Side-chain and backbone recognition of a DUF4183 protein by a nanobody

The binding site on the DUF4183 domain-containing protein of Paenibacillus posed a mixed chemical problem. Its strands and loops presented backbone groups and polar side chains, which need hydrogen-bond partners once water is displaced, beside aromatic and aliphatic surfaces that suit nonpolar neighbours.

Target sequence: MLPTAARYFYMPETDLDLTESAAVAVSQFTNDEGDAVADFSTLGPNSFSNLYINGIIQPGNSYSVNPSELYFPPQSTTIYAGTPIVLETVQLTANVTV

Starting nanobody sequence: QVQLVESGGGLVQAGGSLRLSCAASGSIENIDSMGWYRQAPGKQRELVAAIYPGDYTTYADSVKGRFTISRDNAKNTVYLQMNSLKPGDTAVYYCNLTLKAGHRIDDYWGQGTQVTVSS

Structure prediction before any mutation:
């Protein structure tokens, strides 16, 4: 198994009030090199994601991820401006001879 | 093990309407999002609309008020109703499906369907 991990970093400039839901476009994130990203990396088979808000891992049911957005369904929470948000995606691939 | 098949594309005059469909088949459990993306020649693929659990939706600013995403859970099908079409809407439209179980996540793409809007 070969892991591939990507980390995506975002810090909101204004509060995210989640009572009406919120979507954060992939373009608002930077990667480990500090570069803008065009999509979240492949979310294909043998993948998982971890979301950290202020360093605290979030339950999987509290968010959705697709190639273009990090989405928060309506919930009674505010993510305050300046809170670091980190999304990590990990994909595992097998060494398979064709 | 998921197959996505788009349909409903074609040629239409400006101001017209089209309805895209994307039918999902195979091992479909824990759908987390369904969405439509488009890519015009020489441009990056962009999100057009997404629908999430509880039927919450997001739209690109360029299509708000003109396009509507919806789904039929019994048929595992997502739709994009496109009204008041403009030549700038010309692109290949792709369906995307994400599945999620806890921290596990998986995404699938359709092959694309061409939409051409003539002036």
């Amino acid at each position: 198994m070969l892991p591939t991990a990507a980390r995506y970093f975002y810090m909101p400039e204004t509060d995210l009030d989640l009572t009406e839901s919120a979507a954060v476009a992939v373009s608002q994130f930077t990667n480990d090199e500090g570069d803008a990203v065009a999509d979240f990396s492949t979310l294909g088979p043998n993948s998982f994601s971890n979301l950290y808000i202020n360093g605290i891992i979030q339950p999987g049911n509290s968010y959705s991820v697709n190639p273009s957005e990090l989405y928060f369904p309506p919930q009674s929470t505010t993510i305050y401006a300046g809170t670091p948000i980190v999304l990590e995606t990990v994909q595992l691939t097998a060494n398979v001879t064709v | 093990q998921v197959q996505l098949v788009e349909s409903g594309g074609g040629l239409v005059q400006a101001g017209g309407s089209l309805r895209l469909s994307c039918a999902a088949s195979g091992s479909i459990e824990n759908i987390d999002s369904m969405g439509w993306y488009r890519q015009a020649p020489g441009k990056q693929r962009e999100l057009v609309a997404a629908i999430y659990p509880g039927d919450y939706t997001t739209y690109a600013d360029s299509v708000k008020g003109r396009f509507t995403i919806s789904r039929d859970n019994a048929k595992n099908t997502v739709y994009l109703q496109m009204n008041s079409l403009k030549p700038g809407d010309t692109a290949v439209y792709y369906c995307n499906l994400t599945l999620k179980a806890g921290h596990r996540i998986d995404d699938y793409w359709g092959q694309g369907t061409q939409v051409t809007v003539s002036s």

All structures and binding effects described here came from computation, not measurement. Each candidate was made from, and compared with, the best design so far, termed the incumbent. Numbering is sequential along each chain rather than by an antibody scheme, and substituted residues always belong to the binder.

1. Ile105→Glu altered a CDR3 residue that lay against target Leu43, Phe48 and Ser49 and hydrogen-bonded, backbone to backbone, with target Ser47. Predicted binding was far weaker. No reliable binding arrangement emerged, plausibly because a carboxylate is costly to bury against a largely nonpolar patch.

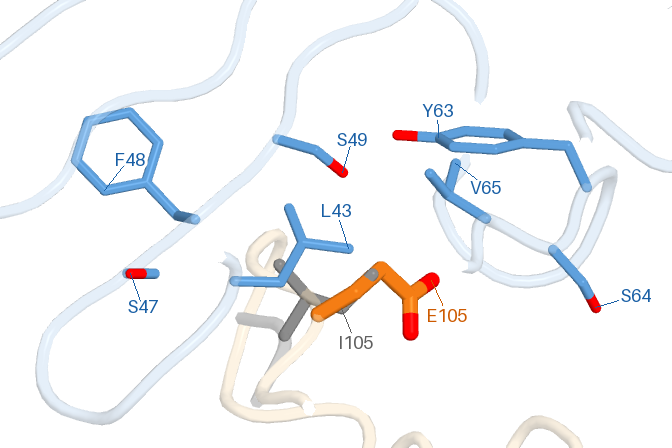
Ile105→Glu overlaid on the earlier pose near target Leu43, Phe48 and Ser49, with the old side chain gray, the new one orange and target residues blue. In every panel, a dashed line is a polar contact in that particular model; the text goes by what most predictions agree on, which may be fewer bonds.

2. Arg104→Leu replaced the neighbouring residue, which only grazed target Asn46, Ser47 and Phe48. Predicted affinity was essentially unchanged, and the incumbent was kept. Leucine brushed target Ser47 and Phe48, suggesting that the arginine's charge had contributed little.

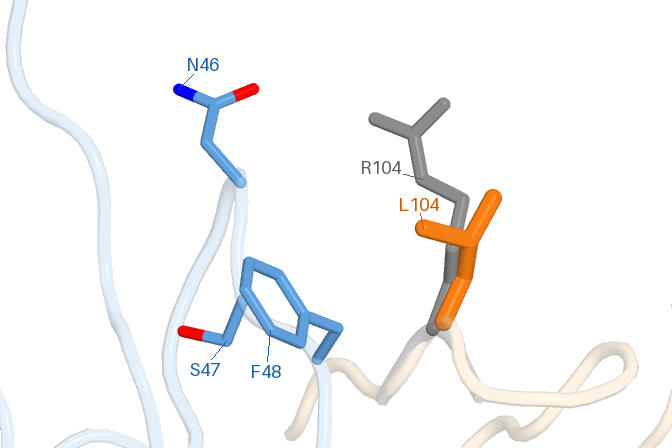
Arg104→Leu beside target Asn46, Ser47 and Phe48.

3. Ile105→Ala shortened the side chain resting on target Leu43, Phe48 and Ser49. This candidate was expected to be a much weaker binder, and it could not be placed with confidence. Since alanine can still form backbone hydrogen bonds, both results at this position pointed to a need for nonpolar bulk.

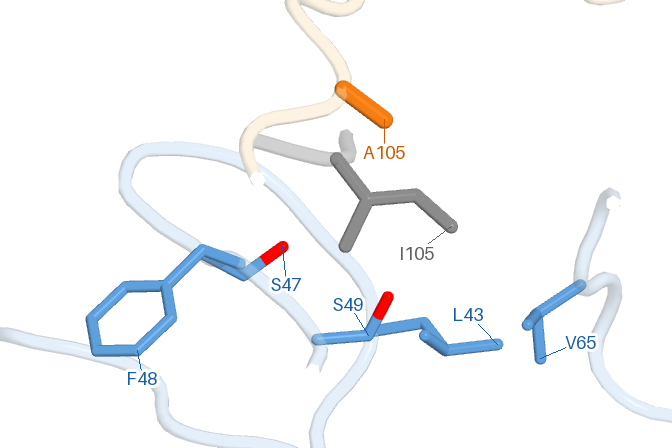
Ile105→Ala among target Leu43, Ser47, Phe48, Ser49 and Val65.

4. Gly102→Val added a branched side chain where CDR3 lightly touched target Gly60. Predicted affinity was lower. Valine made the same marginal contact, while binder Lys100 no longer lay against target Tyr63. Branching may have restricted the loop's shape and so disturbed the nearby lysine.

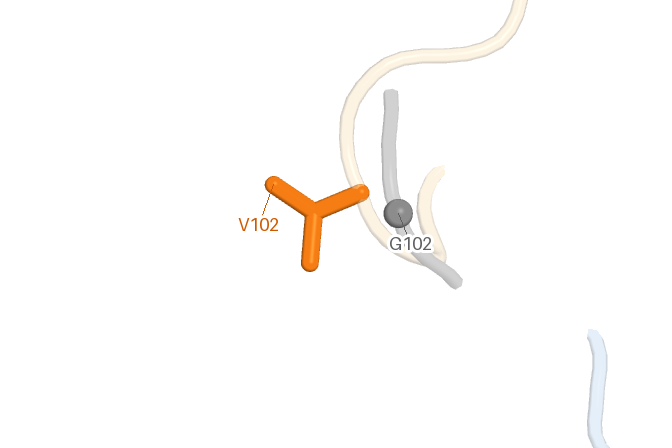
Gly102→Val, with no target residue close enough to be drawn.

5. Arg104→Pro changed the residue skimming target Asn46, Ser47 and Phe48. The substitution was predicted to destabilize the complex severely, and no dependable pose was found. As leucine had been tolerated, the likely cause was proline's constrained backbone, placed between binder His103 and Ile105, whose main chains paired with a target strand.

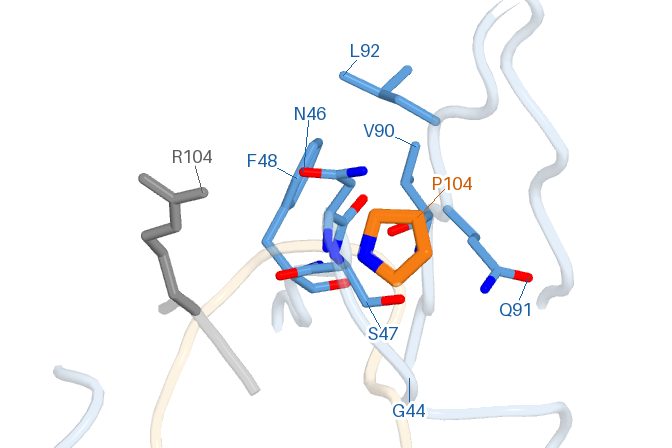
Arg104→Pro overlaid on the earlier pose near target Asn46, Ser47 and Phe48.

6. Tyr56→Thr + Asp106→Asn replaced a CDR2 ring lying on target Pro74 and a CDR3 carboxylate at the fringe of target Leu43, Gly44 and Pro45. The candidate was predicted to bind far more weakly. Its placement was uncertain, so contacts offered no explanation, and neither substitution could be blamed alone.

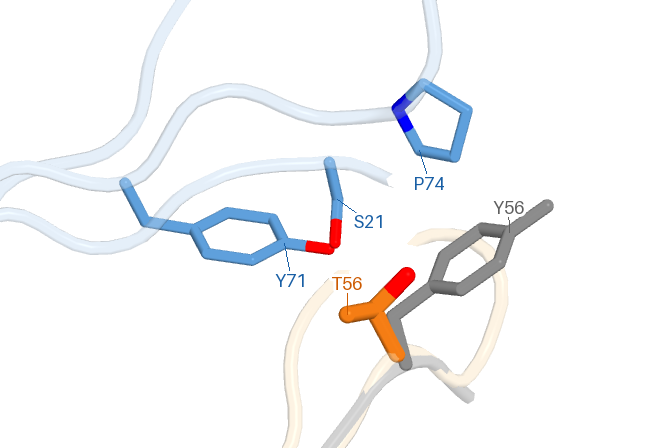
Tyr56→Thr overlaid on the earlier pose near target Ser21, Tyr71 and Pro74.

7. Ser33→Asn lengthened a CDR1 side chain that scarcely reached target Asn66. Predicted binding was stronger, and this candidate became the incumbent. Asparagine hydrogen-bonded to target Asn66 and the backbone of target Val65. The amide's extra reach apparently outweighed the loss of packing between binder Asp32 and target Ser64, and between binder Lys100 and target Gly60.

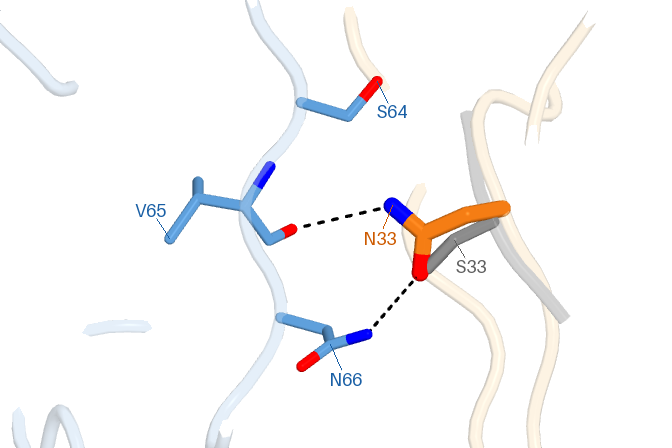
Ser33→Asn beside target Ser64, Val65 and Asn66.

8. Tyr56→Arg exchanged the ring that now rested against target Tyr71 and Pro74 for a flexible cation. The substitution was predicted to stabilize the complex and was carried forward. Arginine kept the Pro74 contact and hydrogen-bonded to the backbone of target Glu20, so it probably helped by combining an aliphatic stem with a far-reaching donor.

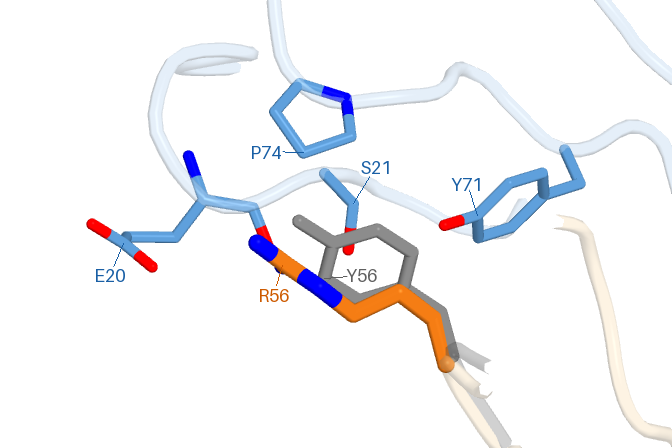
Tyr56→Arg with target Glu20, Ser21, Tyr71 and Pro74.

9. Asn96→Trp enlarged a residue at the base of CDR3 that sat against target Pro67. Predicted affinity was far lower, with no well-defined complex. The indole may have been too large for the space beside that proline, which binder Trp109 also contacted.

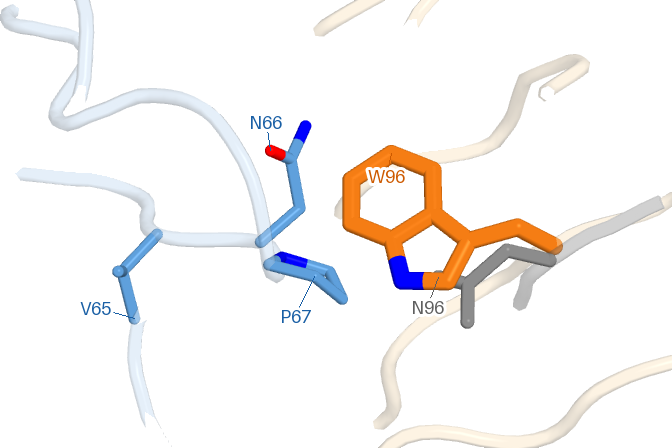
Asn96→Trp overlaid on the earlier pose near target Val65, Asn66 and Pro67.

10. Thr58→Arg + Gly102→Ser altered a CDR2 residue that touched and hydrogen-bonded to target Glu69, together with the glycine near target Gly60. Predicted binding was about the same, and neither was retained. Arginine formed a salt bridge with Glu69 and met target Ala23 and Tyr71. Packing grew elsewhere, but binder Asn33 and Arg56 lost their respective hydrogen bonds to target Asn66 and Glu20, so gains and losses may have cancelled.

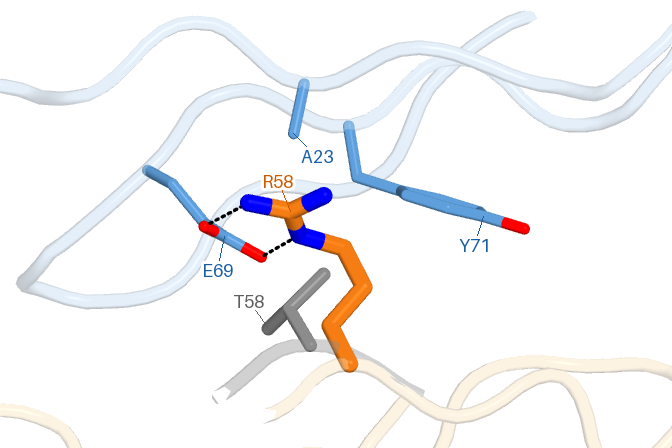
Thr58→Arg with target Ala23, Glu69 and Tyr71.

11. Asn96→Asp + Asp107→His changed the asparagine against target Pro67 and a CDR3 aspartate that by then only grazed target Leu43, Gly44 and Pro67. The candidate was predicted to bind more tightly and became the incumbent. Histidine lay against Leu43 and Pro67 and paired with the Leu43 backbone, whereas binder Asp96 made only faint contact and binder Tyr37 lost its packing with Pro67. Covering nonpolar surface with a ring was a plausible benefit, although the two contributions could not be separated.

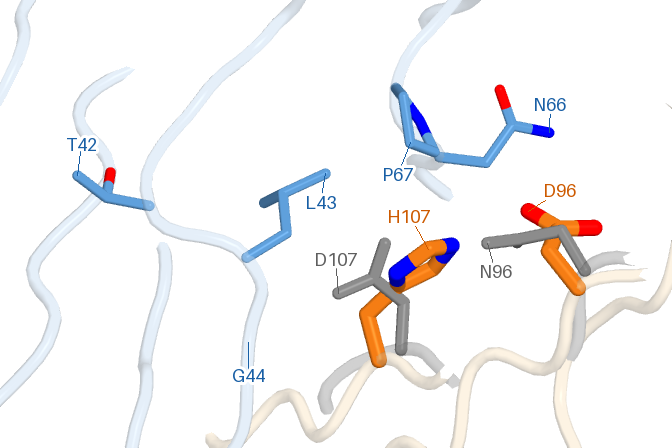
Asn96→Asp + Asp107→His near target Leu43, Gly44, Asn66 and Pro67.

12. Asp106→Thr replaced a residue now hydrogen-bonded to the backbone of target Asn46. Much weaker binding was predicted. Threonine lacked that bond and merely brushed target Ser47, while binder His103 and Leu47 lost contact with target Phe48 and Glu69, respectively. The aspartate therefore seemed to help hold CDR3 in place.

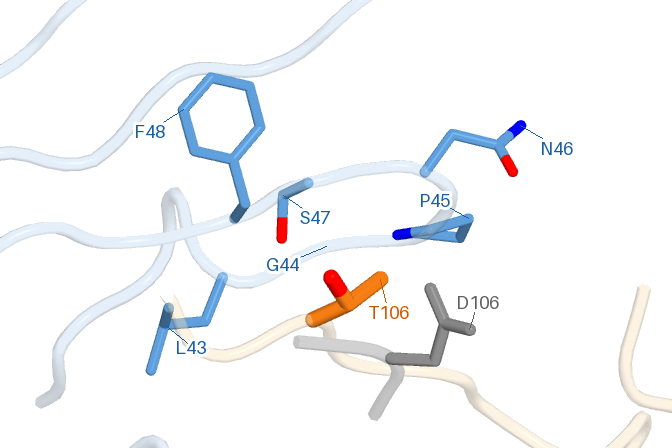
Asp106→Thr alongside target Leu43 through Phe48.

13. Asn33→Ser restored the original residue in place of the amide bonded to target Val65 and Asn66. The reversion was expected to be a weaker binder. Serine made no persistent target contact, supporting the inference that asparagine's reach mattered in this background too.

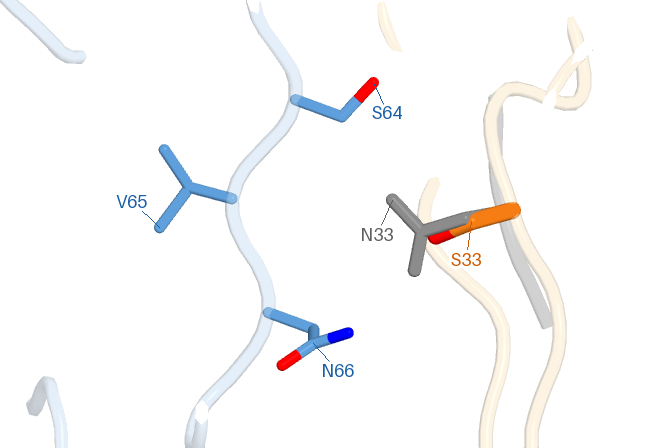
Asn33→Ser beside target Ser64, Val65 and Asn66.

14. His103→Phe altered a residue that leaned on target Phe48 and paired with the backbone of target Ser49. Predicted affinity was lower. The pose shifted, with phenylalanine meeting target Ile57, Gln58 and Pro59 and binder Arg45 forming a salt bridge to target Asp39. The more hydrophobic ring may have preferred another patch, at the expense of strand pairing and of packing at target Ser68, Glu69 and Pro74.

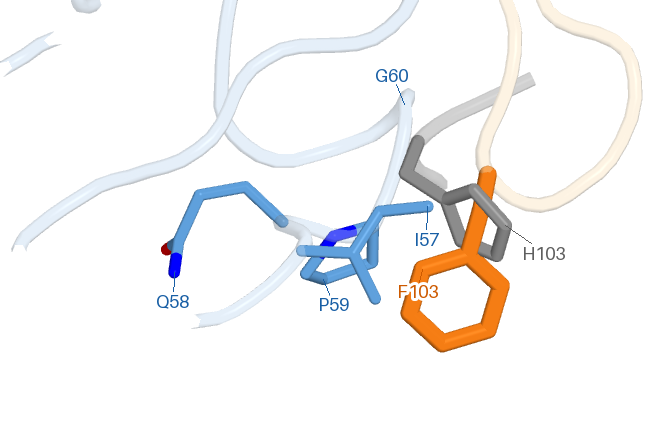
His103→Phe near target Ile57, Gln58 and Pro59, with the old binder overlaid on the new pose.

15. Lys100→Gln + His107→Asp replaced a lysine that bonded to the backbones of target Gly60 and Tyr63 and lay along the latter, and the histidine covering target Leu43 and Pro67. The pair was predicted to destabilize the complex. Glutamine kept the hydrogen bonds but lost the Tyr63 packing, while aspartate retained histidine's contacts. The lost packing or the more negative charge could have been responsible, but neither substitution was tested alone.

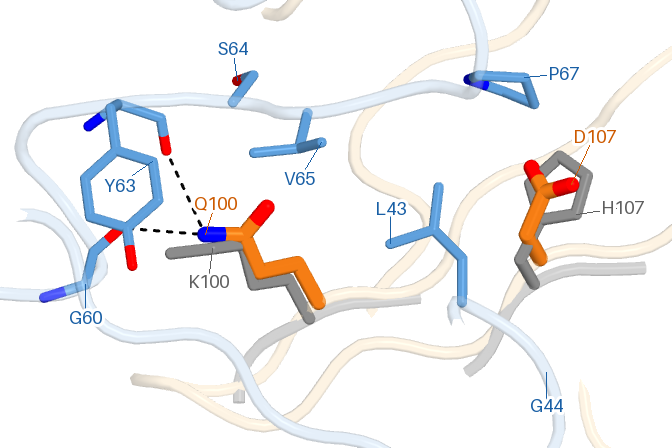
Lys100→Gln + His107→Asp with target Leu43, Gly60, Tyr63 and Pro67.

16. Asp32→Gly removed a CDR1 side chain hydrogen-bonded to target Ser64. The candidate was predicted to bind much more weakly. Glycine hardly reached Ser64, binder Asn33 lost its bond to target Asn66, and binder Arg56 moved from target Pro74 to Tyr71. The missing bond and a more flexible backbone probably loosened CDR1.

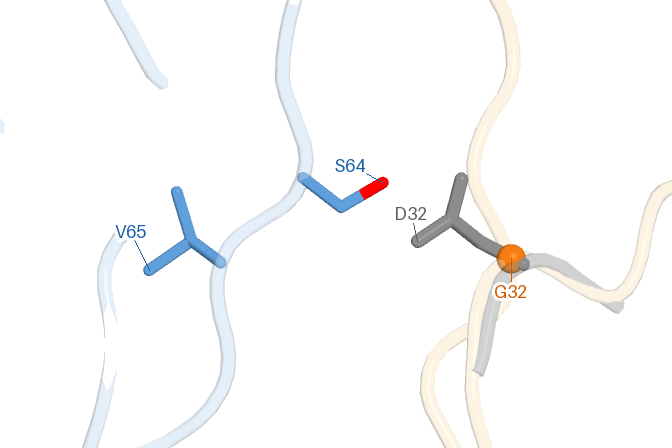
Asp32→Gly beside target Ser64 and Val65.

The best design overall was candidate 11, carrying Ser33→Asn + Tyr56→Arg + Asn96→Asp + Asp107→His. Its interface was modelled with confidence, and its predicted binding was far stronger than that of the starting nanobody.

Final sequence: QVQLVESGGGLVQAGGSLRLSCAASGSIENIDNMGWYRQAPGKQRELVAAIYPGDRTTYADSVKGRFTISRDNAKNTVYLQMNSLKPGDTAVYYCDLTLKAGHRIDHYWGQGTQVTVSS

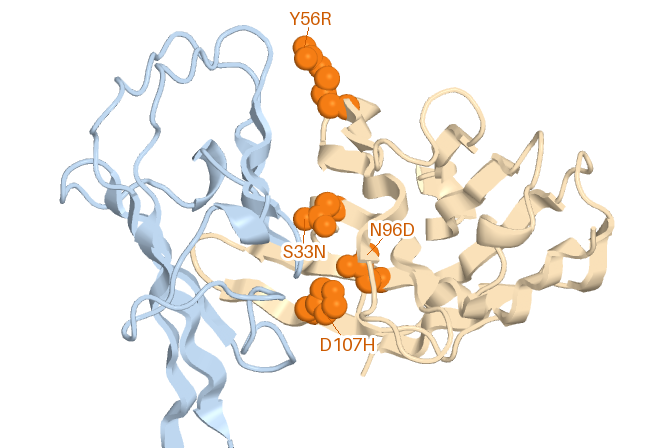
The whole final complex, with the target pale blue, the binder pale orange and side chains that differ from the start as orange spheres.

Overall, the predictions favored a CDR3 whose backbone paired with target Ser49, Ser47 and Leu43 through binder His103, Ile105 and His107, with nonpolar bulk at position 105, aspartate at 106 and Lys100 reaching target Gly60 and Tyr63. Along target Ser64 to Asn66, they favored polar side chains long enough to hydrogen-bond, namely binder Asp32 and Asn33. Arginine suited binder position 56 beside target Pro74, although its bond to target Glu20 was absent from the final model, and binder Asp96 and His107 were supported only as a pair. Binder Tyr37, Leu47, Tyr52, Thr58 and Trp109 completed the interface around target Asn66 to Tyr71, but none was varied alone.

On the binder, the predictions argued against acidic or small residues at 105, proline at 104, phenylalanine at 103, valine at 102, threonine at 106, tryptophan at 96 and shorter side chains at 32 or 33.